# A nanobody interface with shikimate kinase

Target, shikimate kinase from Corynebacterium: MSKPRIVLVGPPGAGKTTVGRRLASTLSLQFVDTDQLIEEQYGTACGEVFSSLGEEQFRVAERAQVKKALAGSGVVSVGGGAVTTEETRELFADHTVVWLDVSDEVGFSRTSAAGTRPVLEADDPQKHYAELLASRRDWYREVSTYHVGTDGKRPSALVAEILELISRD

Starting binder, a nanobody (VHH): QVKLEESGGGLVQAGRSLRLSCAASEHFSRLASIGWFRQAPGKERESVAVIYLEFNYISYADSVKGRFTISRDNAKKTLYLQMNSLKPEDTAVYYCAALSKENWDDASWGQGTQVTVSS

In the starting model, the binder's CDR2 loop lay against target Pro12, Phe108 and the stretch from Asp123 to Leu132. CDR1 and CDR3 met target residues 110 to 113, and CDR3 also reached Gly15, Thr18, Arg21 and Pro155. Numbering was sequential along each chain, with no antibody scheme.

Every structure and outcome here reflected a prediction model's view of the interface, and none was measured in a lab. All mutations were in the binder. Each mutant was compared with the parent sequence, the best so far, and its mutations were kept only if it improved on that parent.

## CDR2 and CDR3 around target Pro125 and Arg21

The first mutant combined Y52S and E102K. Tyr52 had packed against target Phe108, Ser112 and Pro125, while Glu102 had a salt bridge to target Arg21 and a backbone hydrogen bond to Thr18. Predicted affinity showed a steep decline from the parent. No reliable complex emerged. Losing the ring or placing a positive charge beside an arginine could each have been responsible.

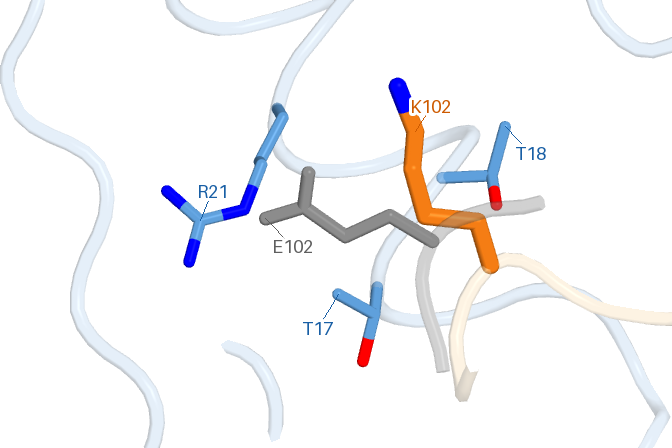
E102K laid onto the parent's pose near target Thr18 and Arg21, with the old side chain gray, the new one orange and target residues blue. Only one of the repeated predictions is pictured each time, with dashes for its possible hydrogen bonds; the text counts only contacts that most of the models share.

S59N and L99E changed a serine touching target Asp123 and Pro125 and a leucine resting on target Thr111, Ser112 and Ala113. The pair gave a far worse predicted binder, with no dependable placement. Burying a carboxylate where leucine had packed was a plausible cost, though Asn59 may have contributed.

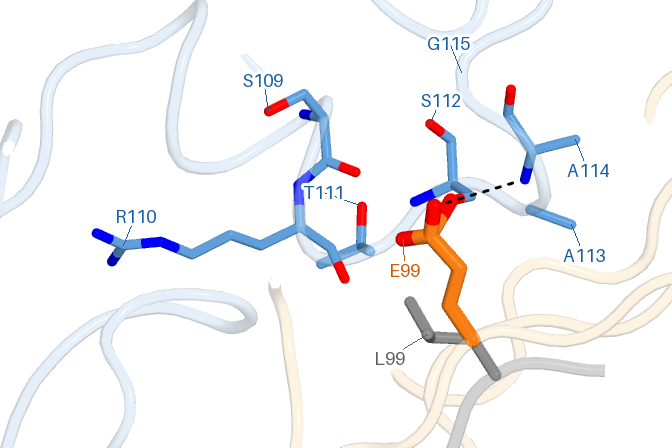
L99E beside target Thr111, Ser112 and Ala113.

R30S removed a positive charge near target Arg21, and F55I replaced a ring touching target Phe108, Thr111, His128, Tyr129 and Leu132. With both swapped in, the binder ended up weaker in the prediction. Ser30 had no lasting contact, and Ile55 gained Pro12 but lost Phe108 and Thr111, suggesting that it filled the pocket less well. Binder Glu102 also lost its bond to target Thr18.

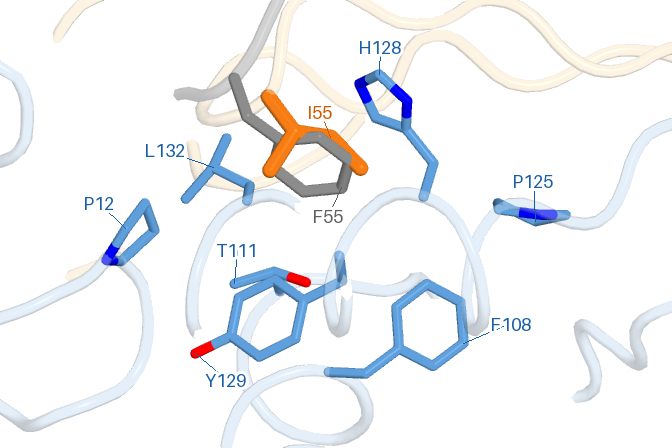
F55I among target Pro12, Phe108, His128, Tyr129 and Leu132.

R30S was then paired with E102D, changing both binder residues near target Arg21. The predicted affinity class was essentially unaltered. Asp102 kept the salt bridge but lost the packing on Arg21 and the bond to Thr18, while Ser30 stayed clear of the target. New packing by binder Ala32 on target Thr111, and Leu99 on target Arg110, may have offset those losses.

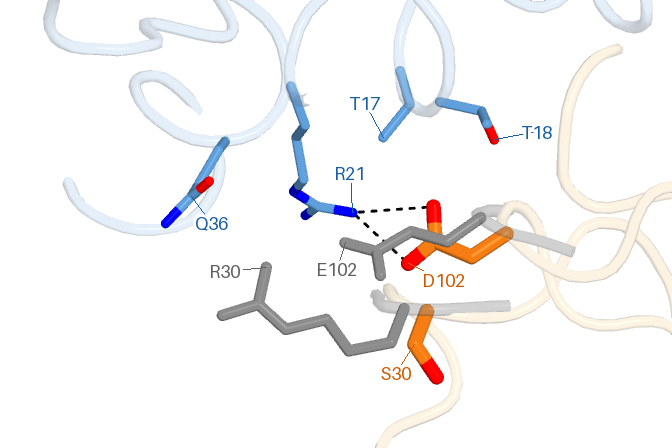
E102D and R30S with target Thr17, Thr18, Arg21 and Gln36.

L99I and E102N altered the leucine on target residues 111 to 113 and the glutamate paired with target Arg21. Predicted affinity improved, and this mutant became the parent sequence. Ile99 kept the leucine's contacts, and Asn102 gave up the salt bridge but hydrogen-bonded to Thr18. Binder Ala32, Asn56 and Trp104 gained packing on target Thr111, Phe50 and Leu158, respectively. The salt bridge thus appeared dispensable, although neither mutation could be credited alone.

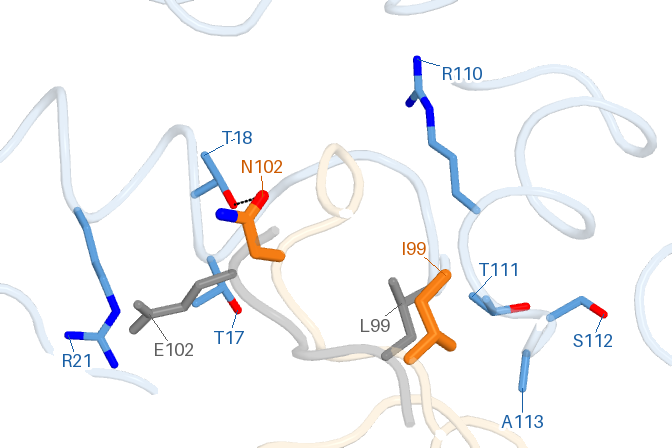
L99I and E102N with target Thr18, Arg21 and Thr111 to Ala113.

Y57K and A97L replaced a tyrosine lying on target Pro125 and His128 and an alanine grazing target Ala113. The result was a much worse predicted binder that the model could not place with confidence. Lysine lacked a flat face for covering proline, and leucine may have crowded the base of CDR3.

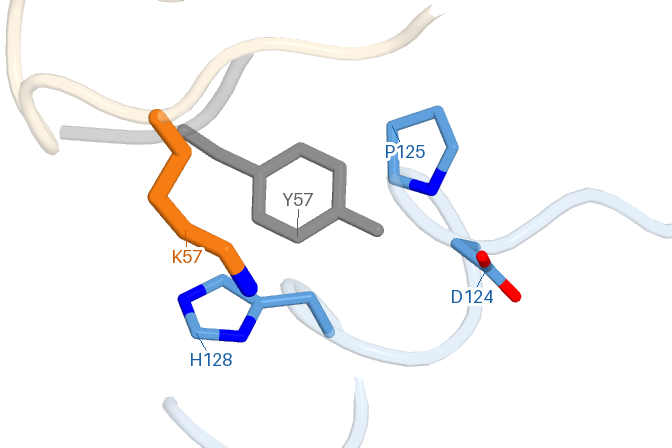
Y57K laid onto the parent's pose by target Asp124, Pro125 and His128.

R30G and N102D changed an arginine that now had no persistent contact and the asparagine bonded to target Thr18. The binder came out weaker in the model. Asp102 restored the Arg21 salt bridge and bonded to Thr18 through its backbone, but binder Ser33 lost its bond to target Ala113. Gly30 made no regular contact and may have loosened CDR1. The salt bridge again brought no evident advantage.

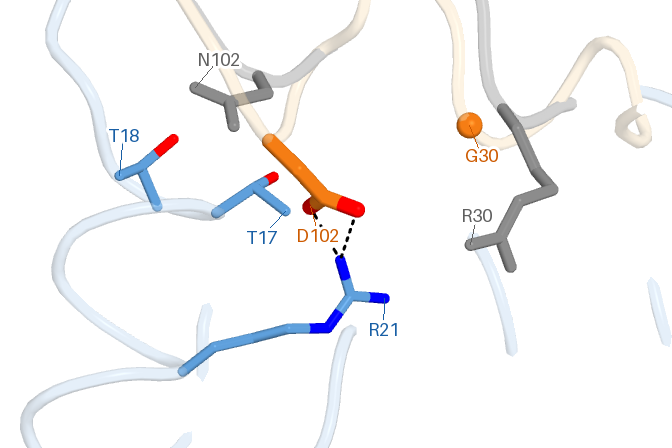
N102D and R30G with target Thr17, Thr18 and Arg21.

## The aromatic contacts and their neighbors

Y52F removed the hydroxyl from the ring on target Phe108, Ser112 and Pro125, and F55L replaced the ring against target Phe108, His128, Tyr129 and Leu132. Predicted affinity was severely compromised. Phe52 kept the tyrosine's contacts, whereas Leu55 touched only Pro12 and Tyr129. Binder Ile99 also lost target Thr111. As with isoleucine, an underfilled pocket at position 55 was the likelier explanation.

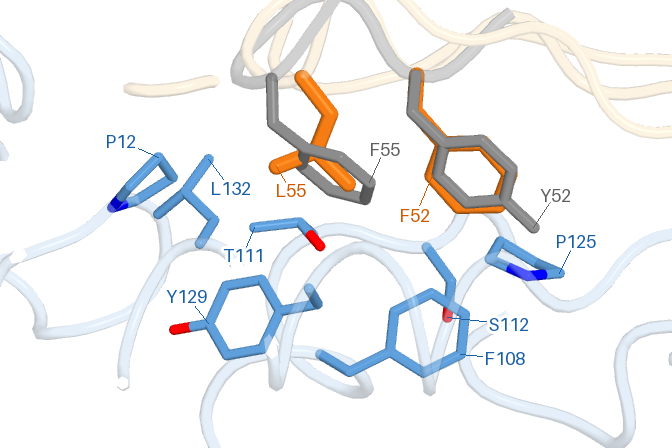
F55L and Y52F with target Pro12, Phe108, Pro125 and Tyr129.

N56S shortened a residue touching target Phe50. Its partner, W104T, replaced a tryptophan that packed on target Gly15, Thr18, Arg110, Pro155 and Leu158 and hydrogen-bonded to the Lys153 backbone. Computed affinity fell sharply from the parent, and no credible binding mode remained. Threonine probably could not span the surface that the indole had covered.

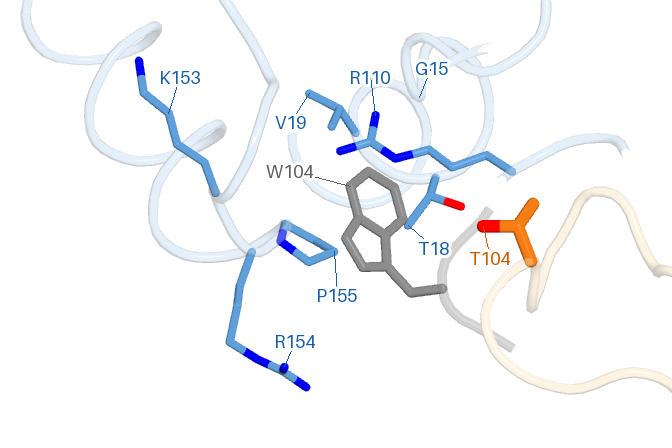
W104T laid onto the parent's pose near target Gly15, Thr18, Arg110 and Pro155.

Y52W and N56R enlarged the residue on target Phe108, Ser112 and Pro125 and the one on target Phe50. The prediction was no real change in binding. Trp52 traded Ser112 for Thr111, and Arg56 added Gly47 to Phe50. Both positions seemed to have room for more bulk, without a net benefit.

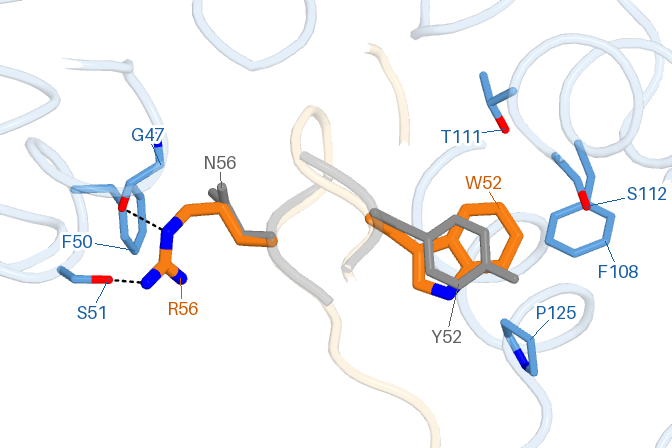
Y52W and N56R with target Gly47, Phe50, Phe108, Thr111 and Pro125.

S29K and S33D changed two CDR1 serines. Ser29 had only brushed target Glu39, but Ser33 had hydrogen-bonded to the backbone of target Thr111 and Ala113. With these swapped in, the binder was predicted to be far weaker, and its position was uncertain. Aspartate cannot normally donate a hydrogen bond as serine does, and its charge probably suited this close backbone contact poorly.

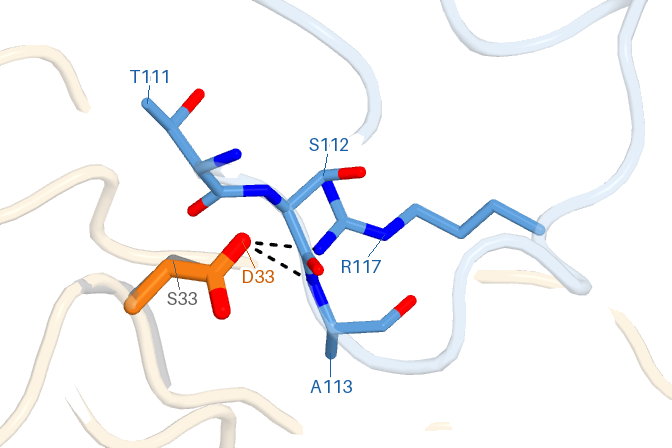
S33D beside target Thr111, Ser112, Ala113 and Arg117.

E54S shortened the glutamate on target Pro12, and F55W enlarged the ring against target Phe108, His128, Tyr129 and Leu132. The predicted affinity class improved, making this the new parent sequence. Ser54 still touched Pro12, while Trp55 lost His128 but added Pro12 and Thr111. Binder Asn102 gained a backbone bond to target Thr18. Fuller occupation of the pocket fitted the poorer results with isoleucine and leucine, though removing the glutamate may also have helped.

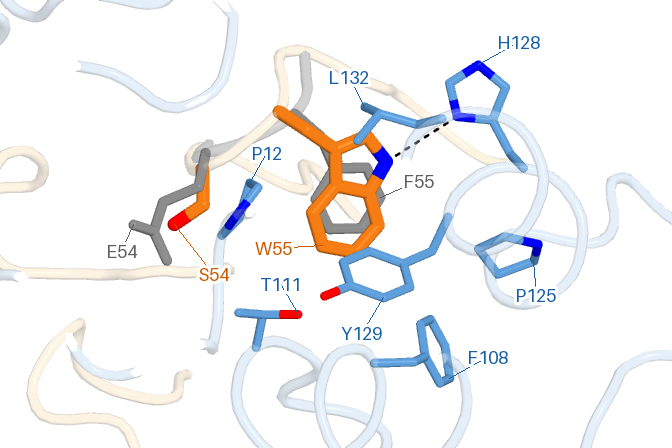
F55W and E54S among target Pro12, Phe108, Thr111, Tyr129 and Leu132.

Y52V, Y57K and A98V replaced both tyrosines on target Pro125, along with an alanine at the edge of target Ala113. Predicted affinity dropped far below the parent's, with no trustworthy complex. Removing both rings probably left Pro125 and its neighbors uncovered, but the individual effects could not be separated.

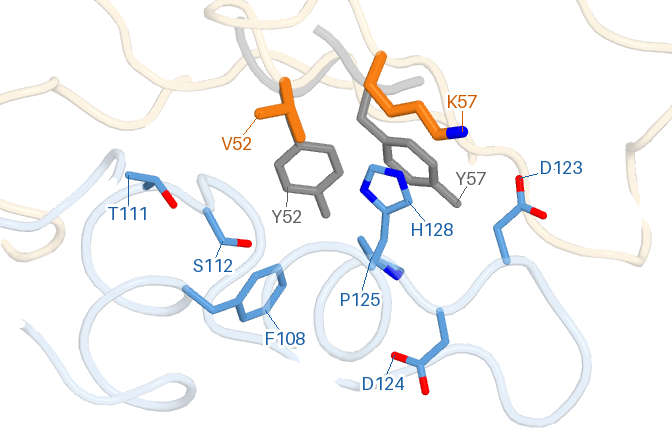
Y52V and Y57K laid onto the parent's pose near target Phe108, Pro125 and His128.

## The rim and the surfaces around target Thr111 and Pro12

R30S, S100R and D105E lay at the periphery. Arg30 and Asp105 had no consistent target contact, and Ser100 only skimmed target Arg110. Together they gave a better predicted binder, which became the parent sequence. None of the new side chains held a contact, so the gain had no direct explanation. Elsewhere, binder Phe37 and Arg45 gained packing on target Val119, and binder Glu44 on target Leu120. Binder Tyr60 and Lys65 released target Asp123, and Tyr52 lost target Ser112.

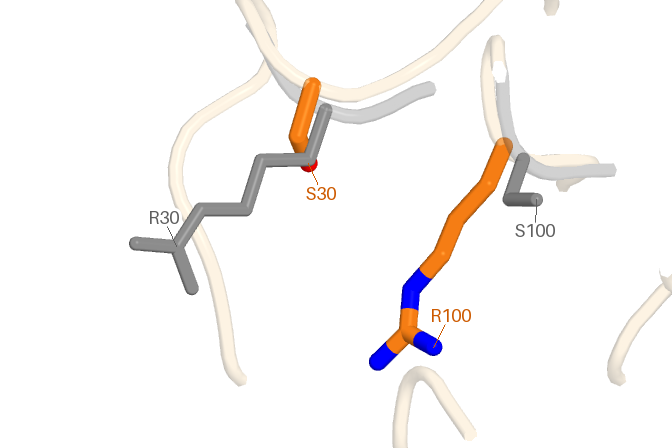
R30S and S100R, with no target residue close enough to be drawn.

Y52W returned with I99A, altering the ring on target Phe108 and Pro125 and the isoleucine on target residues 111 to 113. The modelled binder ended up much weaker and had no settled position. Since an earlier mutant had tolerated Trp52, suspicion fell on a cavity left by Ala99, although the parent had since changed.

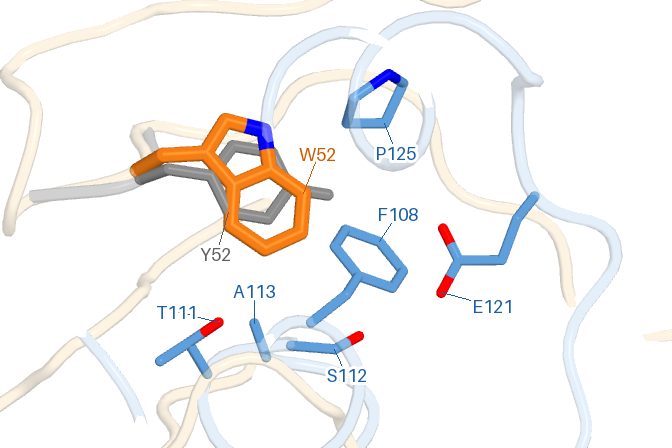
Y52W laid onto the parent's pose by target Phe108, Thr111 and Pro125.

Y52S and S54Q removed that same tyrosine ring and lengthened the serine on target Pro12. The predicted affinity class was heavily compromised, and the model found no convincing arrangement. Every mutant lacking an aromatic residue at 52 had fared this way, suggesting that the ring mattered, though each carried other mutations.

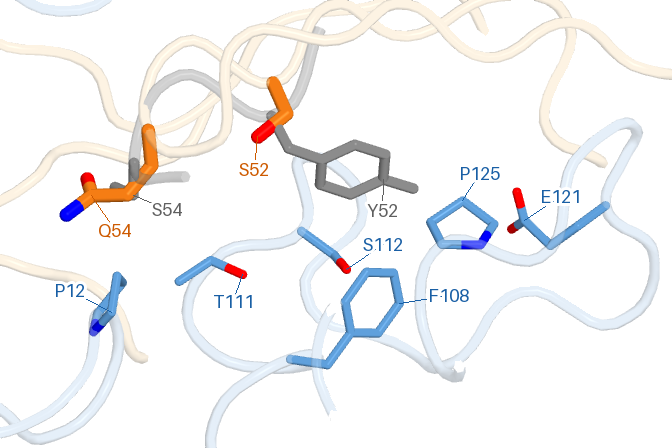
Y52S and S54Q with target Pro12, Phe108 and Pro125.

S29N and S33L revisited the serine fringing target Glu39 and the one bonded to the backbone of target Thr111 and Ala113. Predicted affinity declined steeply, leaving no reliable complex. Leucine, like aspartate, was larger than serine and lacked its hydroxyl, which pointed to position 33. Position 29, however, had changed both times too.

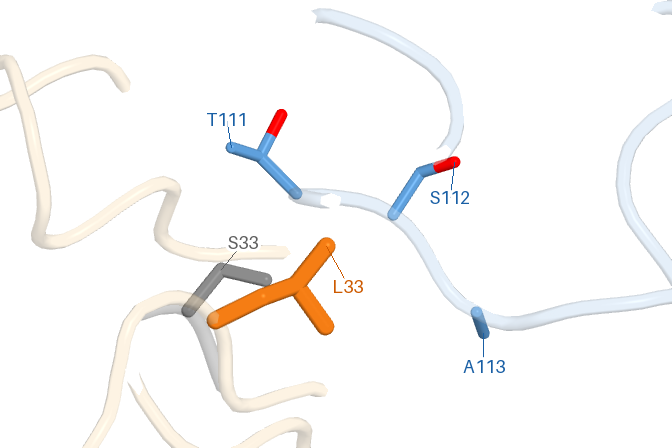
S33L beside target Thr111, Ser112 and Ala113.

S54R and D106G replaced the serine on target Pro12 and an aspartate hydrogen-bonded to the side chain and backbone of target Thr116. This was a far worse predicted binder, which could not be confidently positioned. Glycine could not supply the carboxylate's bonds, and arginine may have been crowded or repelled near target Lys16.

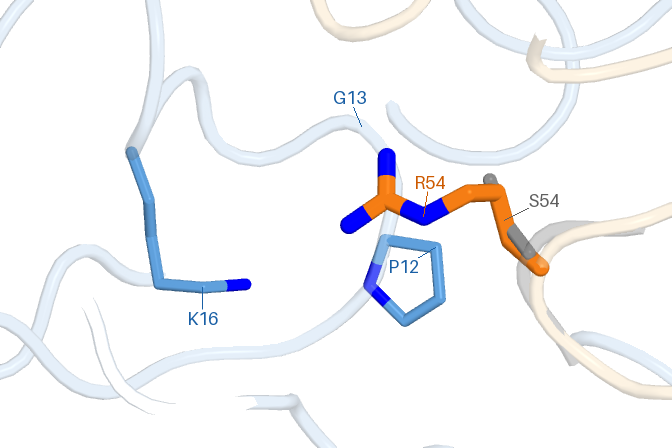
S54R near target Pro12, Gly13 and Lys16.

## The interface as a whole

The best design carried R30S, E54S, F55W, L99I, S100R, E102N and D105E. It was predicted to bind far better than the starting nanobody, through a confidently modelled interface.

Its sequence: QVKLEESGGGLVQAGRSLRLSCAASEHFSSLASIGWFRQAPGKERESVAVIYLSWNYISYADSVKGRFTISRDNAKKTLYLQMNSLKPEDTAVYYCAAIRKNNWEDASWGQGTQVTVSS

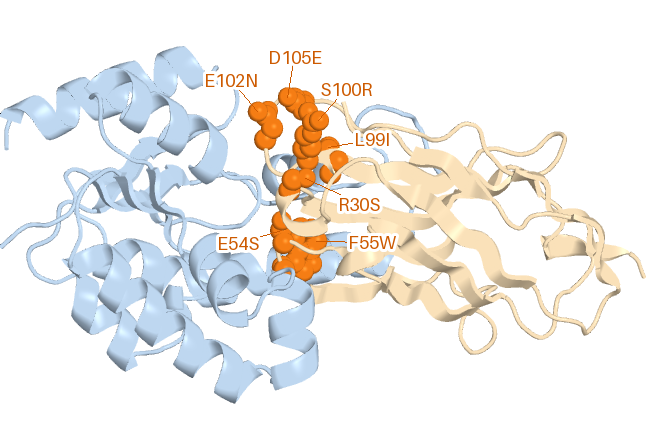
The whole final complex, with the target pale blue, the binder pale orange and side chains that differ from the start as orange spheres.

With the caveat that mutations were always made together, the predictions favored large aromatic side chains at four binder positions. Trp55 filled the pocket of target Pro12, Phe108, Thr111, Tyr129 and Leu132, Tyr52 and Tyr57 covered target Pro125, and Trp104 spanned target Gly15, Arg110, Pro155 and Leu158.

Against target residues 111 to 113, they favored a branched hydrophobic residue at binder position 99 and a small hydroxyl at 33. The best design also had serine at 54 on target Pro12, neutral Asn102 bonded to target Thr18, Asp106 bonded to target Thr116, and framework packing on target Val119 and Leu120. A salt bridge to target Arg21 appeared unnecessary.

The changes to avoid, on these predictions, were replacing the aromatic rings with non-aromatic side chains, shrinking or charging position 99, adding bulk or charge at 33, and pairing a long side chain at 54 with the loss of another anchor.